The starting design is a 67-residue minibinder that lies against a bacterial universal stress protein, touching it with a loop, its second and third helices and its C-terminal tail.

Target sequence: MFKEIIVAIDGSTHSHKALDYAKELAEQYGATLRLVHAFPHTSDFLGYDEYESLIARRENAGQLILDEARQRLGEIPFPVEEELLEGPSAKAILSVAETRHADLIIMGTHGRGSLQGFLLGSVSQKVIHHAHCPVMVVR

Starting binder sequence: MLTKKDYENLVEEIAEEILAKGPELLFDDEFSYKYAVEEAKKLFPNISSLGVIASLDDYMAEARKKQ

Structure prediction before any mutation:
């Protein structure tokens, strides 16, 4: 049933694990897989020239993160698209999901396990709270 | 005059403060960057916000590799 699957990518082991699940699902359903990376929104703290130099640095770093994810996918029989945008991360993920009519969002979480159970990362919590499609969180 | 190493040390201390407040907050980019700039300016009122933010970017990239 999935035609458009978003996976949030931040270069972490958890996001790469999320990508592995997304790859399997996209292959099974013949879906487009959309890789989304958001760099922080910090323009409120900076003057114009500082912002411009930081954005260039962040765009370069973000593209390397997406390139690494693309290499991890290897050969695939489904379309792959990339989105590189300014955060905040939860807003960016949700915005892409709405604009692209995503059927599923897949993301890793930076949560913490404990004897009382697993604590989700706050980006994952925000995405789950506001998403209009299923969200799969990968531990 | 703060060096690159001074910014790195300051950011590491601030990140540890964030982790103590809640482990979910470190990678919350709506919280962590604002907190870091605000705390850095309390200690060094004339500190470069760009320096803090760029150093936090480096810290976060390294921290994500360990996750």
């Amino acid at each position: 049933m999935f035609k458009e699957i978003i996976v949030a990518i931040d270069g972490s082991t958890h996001s790469h694990k999320a990508l592995d699940y997304a790859k399997e699902l996209a292959e099974q359903y013949g879906a487009t897989l959309r890789l989304v990376h958001a760099f922080p929104h910090t323009s409120d703290f900076l003057g114009y020239d500082e912002y411009e130099s930081l954005i260039a640095r962040r765009e370069n770093a973000g593209q390397l993160i997406l390139d690494e994810a693309r290499q991890r996918l290897g050969e695939i029989p489904f379309p792959v698209e990339e989105e590189l945008l300014e955060g905040p991360s939860a807003k960016a993920i949700l915005s892409v999901a709405e604009t692209r009519h995503a059927d599923l969002i897949i993301m890793g979480t930076h949560g913490r396990g404990s004897l009382q159970g697993f604590l989700l990362g706050s980006v994952s919590q925000k995405v789950i709270h506001h998403a209009h499609c299923p969200v799969m969180v990968v531990r | 005059m703060l060096t690159k190493k001074d910014y790195e040390n300051l950011v590491e201390e601030i990140a540890e403060e964030i982790l103590a407040k809640g482990p979910e907050l470190l990678f919350d980019d709506e919280f962590s960057y604002k907190y870091a700039v605000e705390e850095a300016k309390k200690l060094f009122p004339n500190i470069s916000s760009l320096g803090v933010i760029a150093s936090l970017d480096d810290y976060m990239a390294e921290a994500r590799k360990k996750q």

The binder's loop from Pro23 to Glu30 is rich in acidic side chains and meets the target around Pro88, Ser89, His110, Ser122 and Lys126. Helices 2 and 3 cover a largely nonpolar patch formed by the target's Pro40, Thr42, Phe45, Leu46 and Leu54. Further along helix 3, the binder's Asp57 and Asp58 pair with the target's Arg58 and Arg57, respectively, and the end of the chain reaches the target's Asp10, Ser12 and Thr13.

All structures and outcomes here come from a prediction model rather than from measurement, and real binding may differ. Each trial makes a replacement in the incumbent, the best design so far, and is judged against it.

Trial 1, Asp57→Phe, ranks far worse than the starting design. The binder's aspartate on helix 3 forms a salt bridge with the target's Arg58, and with phenylalanine there the model cannot place the binder with confidence. The ring is bulkier and carries no charge, and either difference could be responsible.

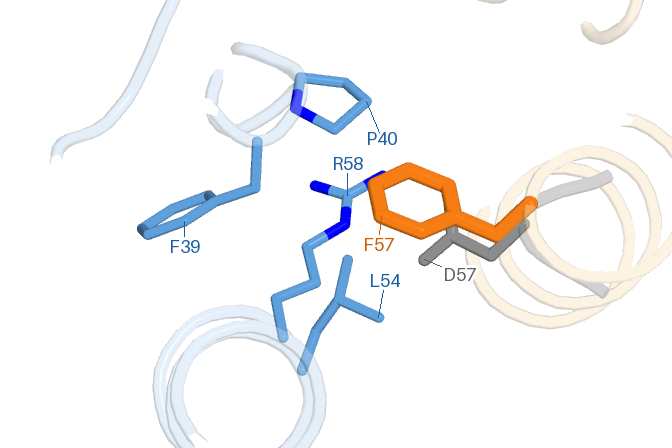
Asp57→Phe laid onto the earlier pose, with the old side chain in gray, the new one in orange and the target's Phe39, Pro40, Leu54 and Arg58 in blue. Dashes in these pictures mark polar contacts in a single prediction; a bond that most other predictions lack is treated as absent in the text.

In trial 2, Phe44→Tyr leaves predicted binding about where it was. This binder residue lies in the loop between helices 2 and 3 and has no lasting contact with the target in either form, so the added hydroxyl finds no partner across the interface.

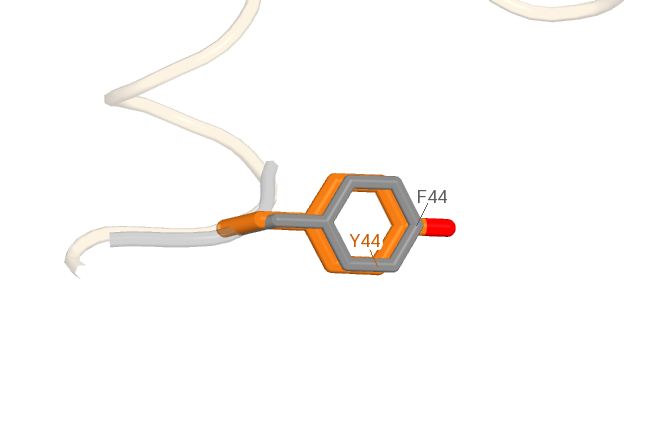
Phe44→Tyr, with no target residue near enough to be drawn.

Asp57→Trp, in trial 3, brings a large predicted loss. The aspartate's salt bridge to the target's Arg58 is given up, and again no reliable pose emerges. Aromatic rings can stack against arginine, but neither ring tried here appears able to stand in for the charge pair.

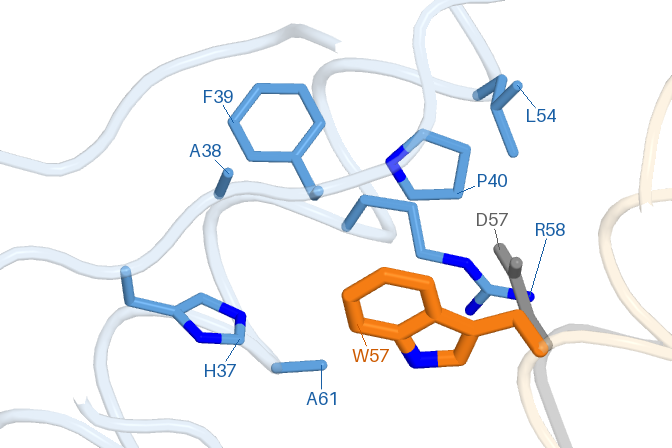
Asp57→Trp among target residues including Phe39, Pro40, Leu54 and Arg58.

Trial 4 makes Tyr33→Glu, and computed binding goes down sharply. The tyrosine, on binder helix 2, rests against the target's Pro40 and Thr42. Glutamate instead forms a hydrogen bond to the target's Ser43 and a salt bridge to its Arg58, and the whole binder shifts. The binder's Phe27 moves from the target's His110 to Arg112, which the binder's Pro23 no longer touches, and Asp28 loses its hydrogen bond to the target's Ser122. The new polar contacts seem a poor exchange for a ring that helps seat the binder.

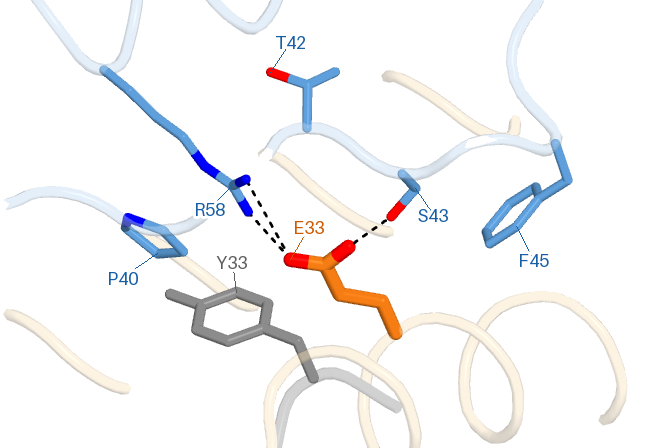
Tyr33→Glu with the target's Pro40, Thr42, Ser43, Phe45 and Arg58.

With Asp57→Glu, trial 5 gives a much poorer predicted binder. Glutamate keeps the charge that pairs with the target's Arg58 and adds only a methylene group, yet the binder's placement becomes uncertain. Charge alone is therefore not enough. Since phenylalanine, tryptophan and glutamate are all larger than aspartate, a plausible inference is that this site needs a short side chain, probably an acidic one.

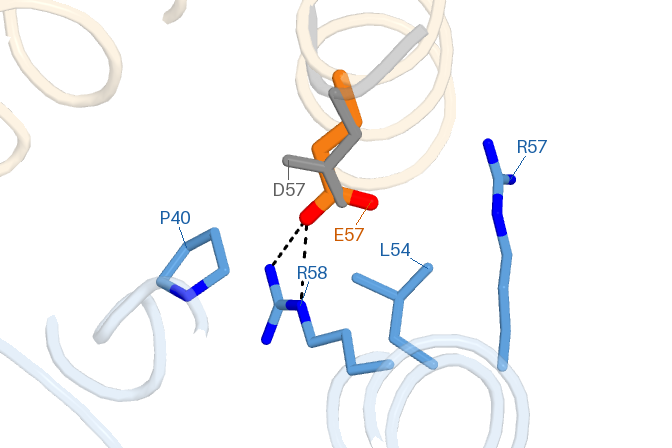
Asp57→Glu near the target's Pro40, Leu54, Arg57 and Arg58.

Trial 6, Asp29→Glu, ranks worse. In the binder's acidic loop, the aspartate fits against the target's Pro40, Pro88 and Ser89 and hydrogen-bonds to both the backbone and the side chain of Ser89. Glutamate keeps Pro40 and the side-chain bond but loses the backbone bond and the snug contact with Pro88 and Ser89. The binder also loses the salt bridge from Asp28 to the target's Lys126, and the contacts of Glu30 with Pro88 and Ile53 with Thr42. The longer side chain probably holds its carboxylate too far out for this site.

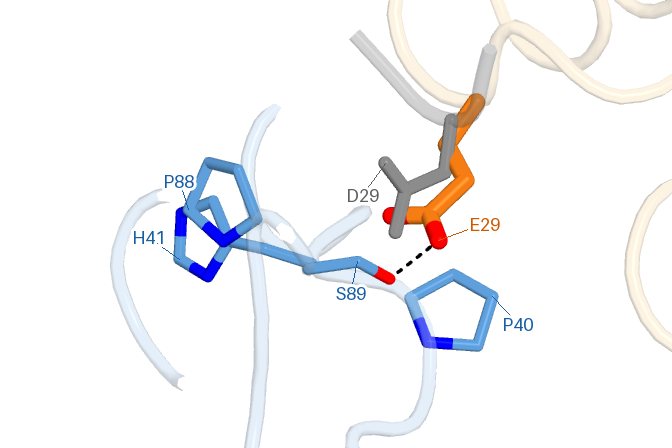
Asp29→Glu with the target's Pro40, His41, Pro88 and Ser89.

Trial 7 makes Ile53→Leu, a predicted gain. Both side chains, on binder helix 3, touch the target's Thr42, Phe45, Leu46 and Leu54, so the list of partners does not explain the result. Leucine branches further from the backbone and generally suits a helix better, which may let it settle more comfortably into this nonpolar patch. Elsewhere, the binder's Glu24 gains a backbone hydrogen bond with the target's Ser122, Glu30 gains a salt bridge with Lys91, and Asp57 lies more closely against Arg58. The Leu53 design becomes the incumbent.

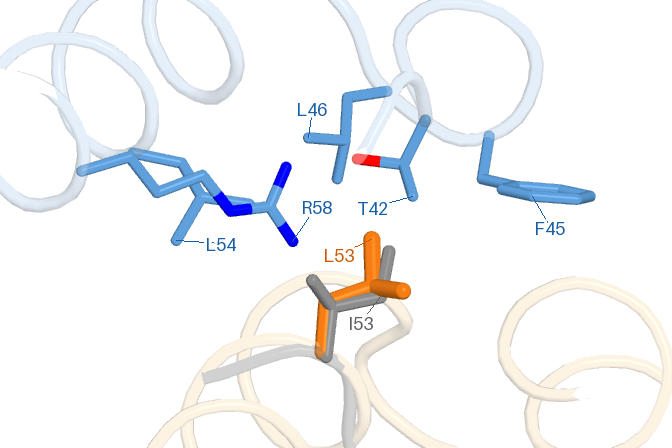
Ile53→Leu among the target's Thr42, Phe45, Leu46, Leu54 and Arg58.

Ser49→Ala, in trial 8, ranks level with the incumbent. The serine on binder helix 3 leans on the target's Phe45, whereas alanine only grazes Phe45 and Leu46. The backbone bond from the binder's Glu24 to the target's Ser122 also disappears. Neither the hydroxyl nor that bond seems to count for much, and serine stays.

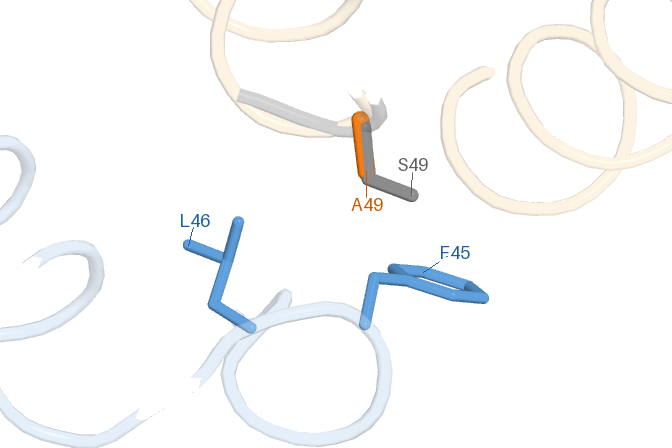
Ser49→Ala beside the target's Phe45 and Leu46.

Computed binding goes down in trial 9, with Leu50→Ala. In the incumbent, this helix 3 leucine lies against the target's Glu50 and Leu54, but alanine reaches only Glu50. The binder's Glu24 also loses contacts with the target's Gly121 and Ser122, and Glu30 lets go of Lys91. The likeliest cause is that a methyl group leaves the target's nonpolar Leu54 less well covered.

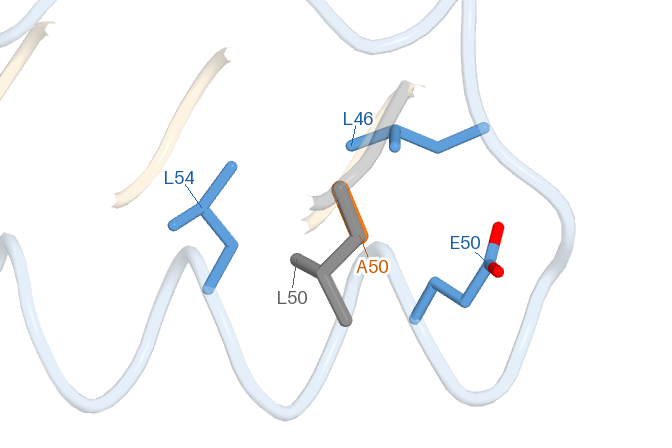
Leu50→Ala with the target's Leu46, Glu50 and Leu54.

Trial 10, Phe27→Gly, is a large predicted loss. The phenylalanine projects from the binder's acidic loop onto the target's His110, and without it the model finds no convincing arrangement for the complex. Glycine removes the ring and also loosens the backbone, so the loss may reflect missing contact, a more flexible loop or both.

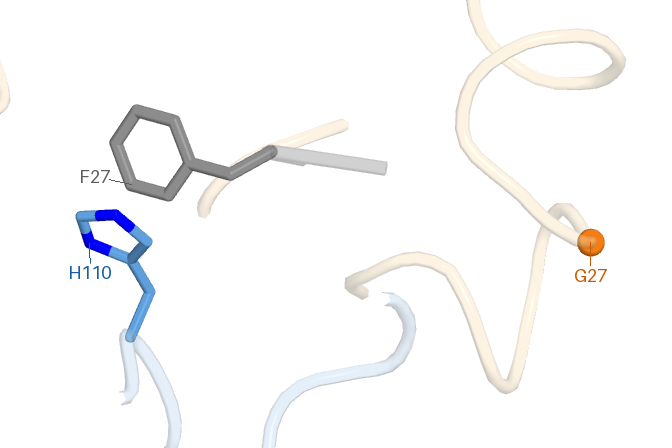
Phe27→Gly laid onto the earlier pose, next to the target's His110.

Asp29→Ala ranks far worse in trial 11. Alanine has no carboxylate to accept the hydrogen bonds that the binder's aspartate receives from the target's Ser89, and the pose can no longer be trusted. Glutamate, which retains part of that bonding, does less harm, suggesting that these bonds anchor the loop.

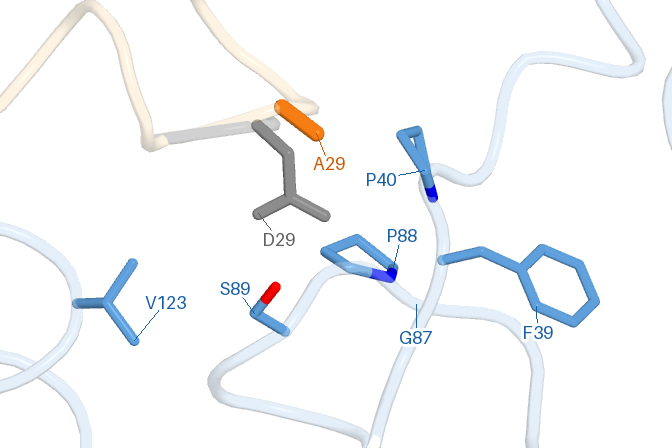
Asp29→Ala laid onto the earlier pose, with target residues including Pro40, Gly87, Pro88 and Ser89.

Trial 12 makes Gln67→Glu, with no appreciable change in predicted binding. The binder's terminal glutamine hydrogen-bonds through its backbone to the target's Thr13 and touches His110, while glutamate merely brushes Thr13 and His14. Chain ends are often mobile, which may be why these contacts can be given up so cheaply. Glutamine is retained.

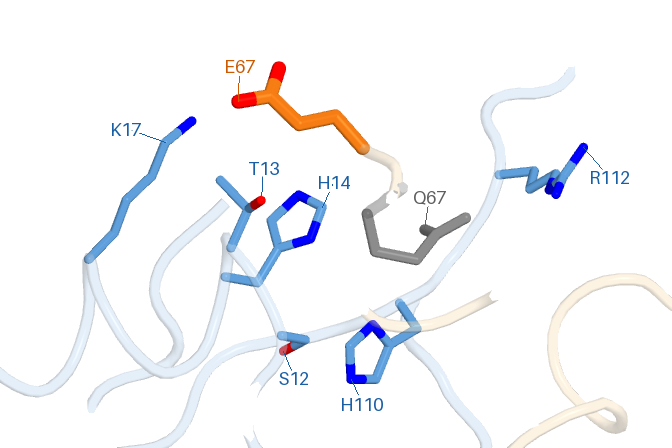
Gln67→Glu near target residues including Thr13, His14 and His110.

Ala54→Ile, in trial 13, gives a better predicted binder. The alanine on binder helix 3 only just reaches the target's Leu54 and Arg57. Isoleucine makes firm contact with Arg57, whose long side chain offers a nonpolar stem as well as a charged tip, and the binder's Leu50 regains contact with the target's Leu46. Filling this space probably accounts for the gain, which comes despite the loss of the binder's Glu24 backbone bond to Ser122 and its Glu30 salt bridge to Lys91. The design carrying Leu53 and Ile54 is now the incumbent.

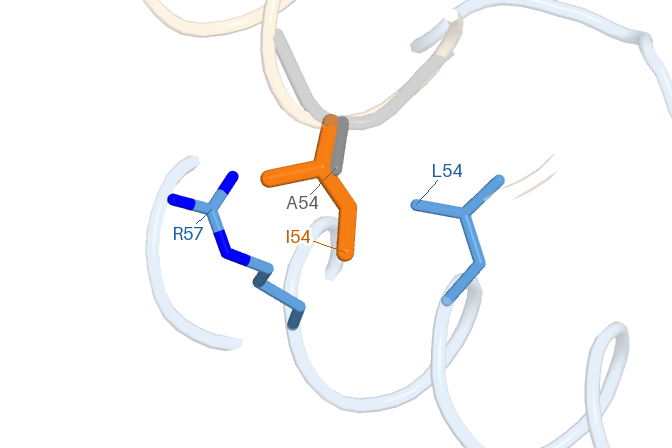
Ala54→Ile against the target's Leu54 and Arg57.

In trial 14, Arg64→Tyr ranks about the same. The arginine, late in binder helix 3, touches the target's Asp10 and Ser12 and forms a salt bridge with Asp10. Tyrosine trades that bridge for ring contact with Asp10 and His110. The binder's Glu30 recovers the target's Lys91, while Glu24 slips off Gly121 and Leu53 off Phe45. These changes may offset one another, and arginine stays.

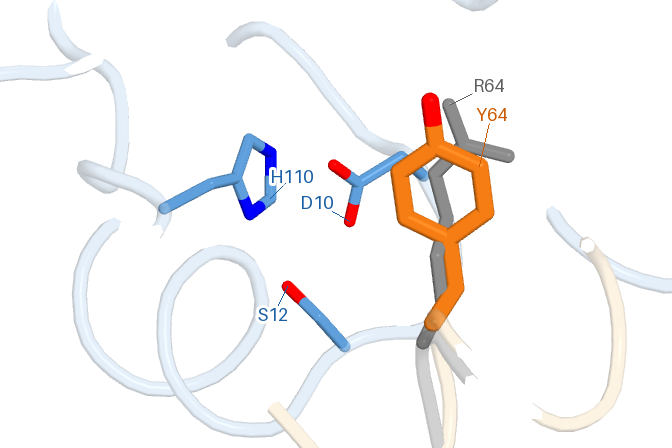
Arg64→Tyr with the target's Asp10, Ser12 and His110.

Predicted binding holds steady in trial 15, with Asp58→Ala. The binder's aspartate on helix 3 forms a salt bridge with the target's Arg57, whereas alanine makes no persistent contact. A salt bridge exposed to water often contributes little, which may be the case here. Asp58 is kept, but it appears far less important than the neighboring Asp57.

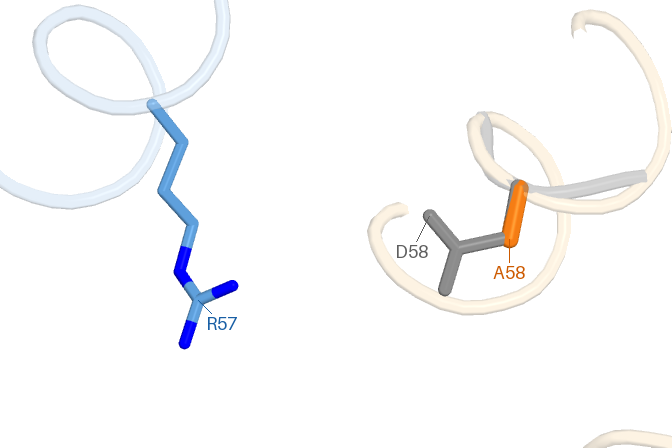
Asp58→Ala opposite the target's Arg57.

Trial 16 makes Phe44→Tyr in the present incumbent, and the ranking is essentially unchanged. Neither ring engages the target from this binder loop. The backbone bond between the binder's Glu24 and the target's Ser122 returns without evident benefit, and phenylalanine remains.

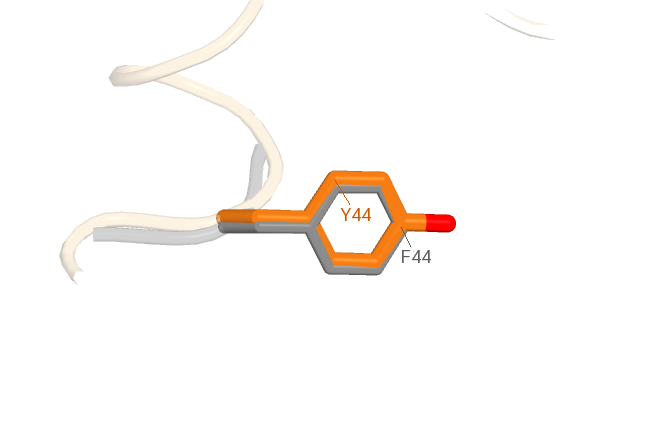
Phe44→Tyr, with no target residue within drawing range.

Ser49→Ala, applied to the same incumbent in trial 17, is neither a predicted gain nor a loss. As before, the binder serine's contact with the target's Phe45 gives way to a light touch on Phe45 and Leu46. Either small side chain seems to serve, and the replacement is not carried forward.

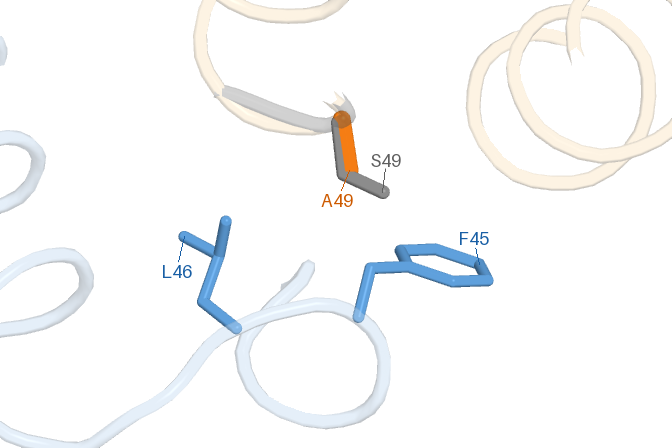
Ser49→Ala with the target's Phe45 and Leu46 alongside.

With Asp29→Ile in trial 18, computed binding falls steeply. The binder's aspartate nestles against the target's Pro88 and Ser89 and hydrogen-bonds to the serine, and the isoleucine variant has no dependable pose. Added nonpolar bulk apparently cannot replace those bonds. Together with the glutamate and alanine results, this points to a need for a hydrogen-bond acceptor at just the reach of aspartate.

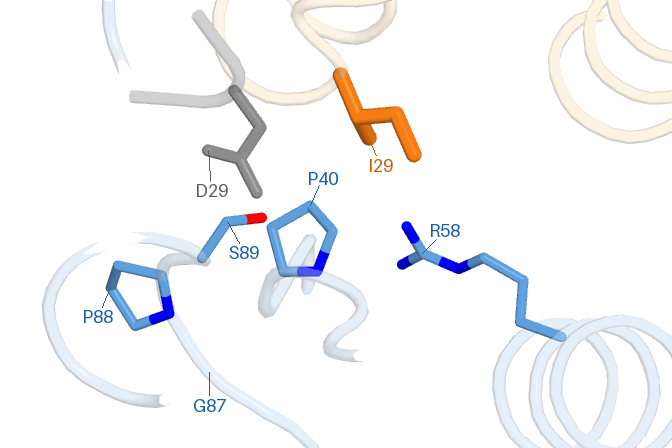
Asp29→Ile near the target's Pro40, Arg58, Gly87, Pro88 and Ser89.

Trial 19, Leu50→Tyr, yields a far poorer predicted binder. The binder's leucine fits against the target's Leu46, Glu50 and Leu54, but with tyrosine the model cannot settle on a placement. The long, rigid ring may be too large for a space that alanine underfills, which would make a medium-sized aliphatic side chain the natural fit.

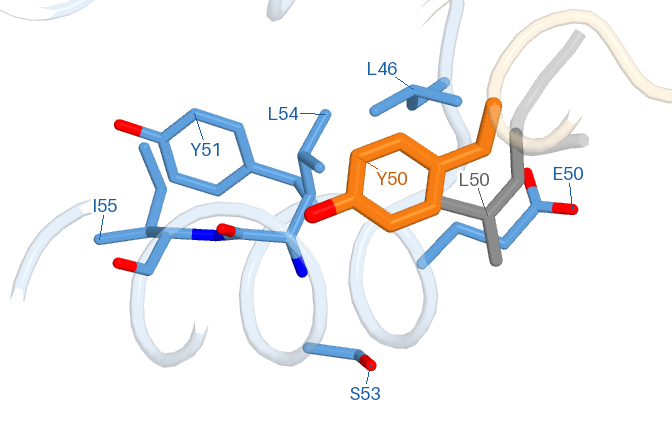
Leu50→Tyr laid onto the earlier pose, among target residues including Leu46, Glu50, Tyr51 and Leu54.

The best design overall is the one from trial 13, which carries Ile53→Leu + Ala54→Ile. It ranks better than the starting design, and its interface is predicted with confidence.

Final binder sequence: MLTKKDYENLVEEIAEEILAKGPELLFDDEFSYKYAVEEAKKLFPNISSLGVLISLDDYMAEARKKQ

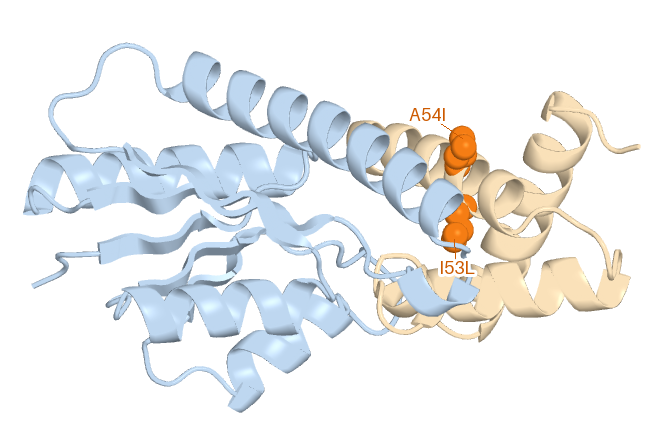
The final complex, with the target in pale blue, the binder in pale orange and the side chains that differ from the start, Leu53 and Ile54, as orange spheres.

Against this target, the predictions favor closely fitted nonpolar side chains supported by short acidic ones. On binder helix 3, they prefer leucine at 50 and 53, covering the target's patch around Phe45, Leu46 and Leu54, and isoleucine at 54, against the target's Arg57. They also favor keeping the binder's aromatic rings, Tyr33 on the target's Pro40 and Thr42, and Phe27 on its His110. The polar anchors appear to be the binder's Asp29, hydrogen-bonded to the target's Ser89, and Asp57, paired with its Arg58. Binder positions 44, 49, 58, 64 and 67 tolerate the replacements tried, even where a salt bridge or hydrogen bond is lost.

The predictions weigh against lengthening either anchoring aspartate, even to glutamate, or exchanging it for a nonpolar residue. They likewise disfavor glycine at binder position 27, an acid in place of the ring at 33, and either a very small side chain or a large aromatic one at 50.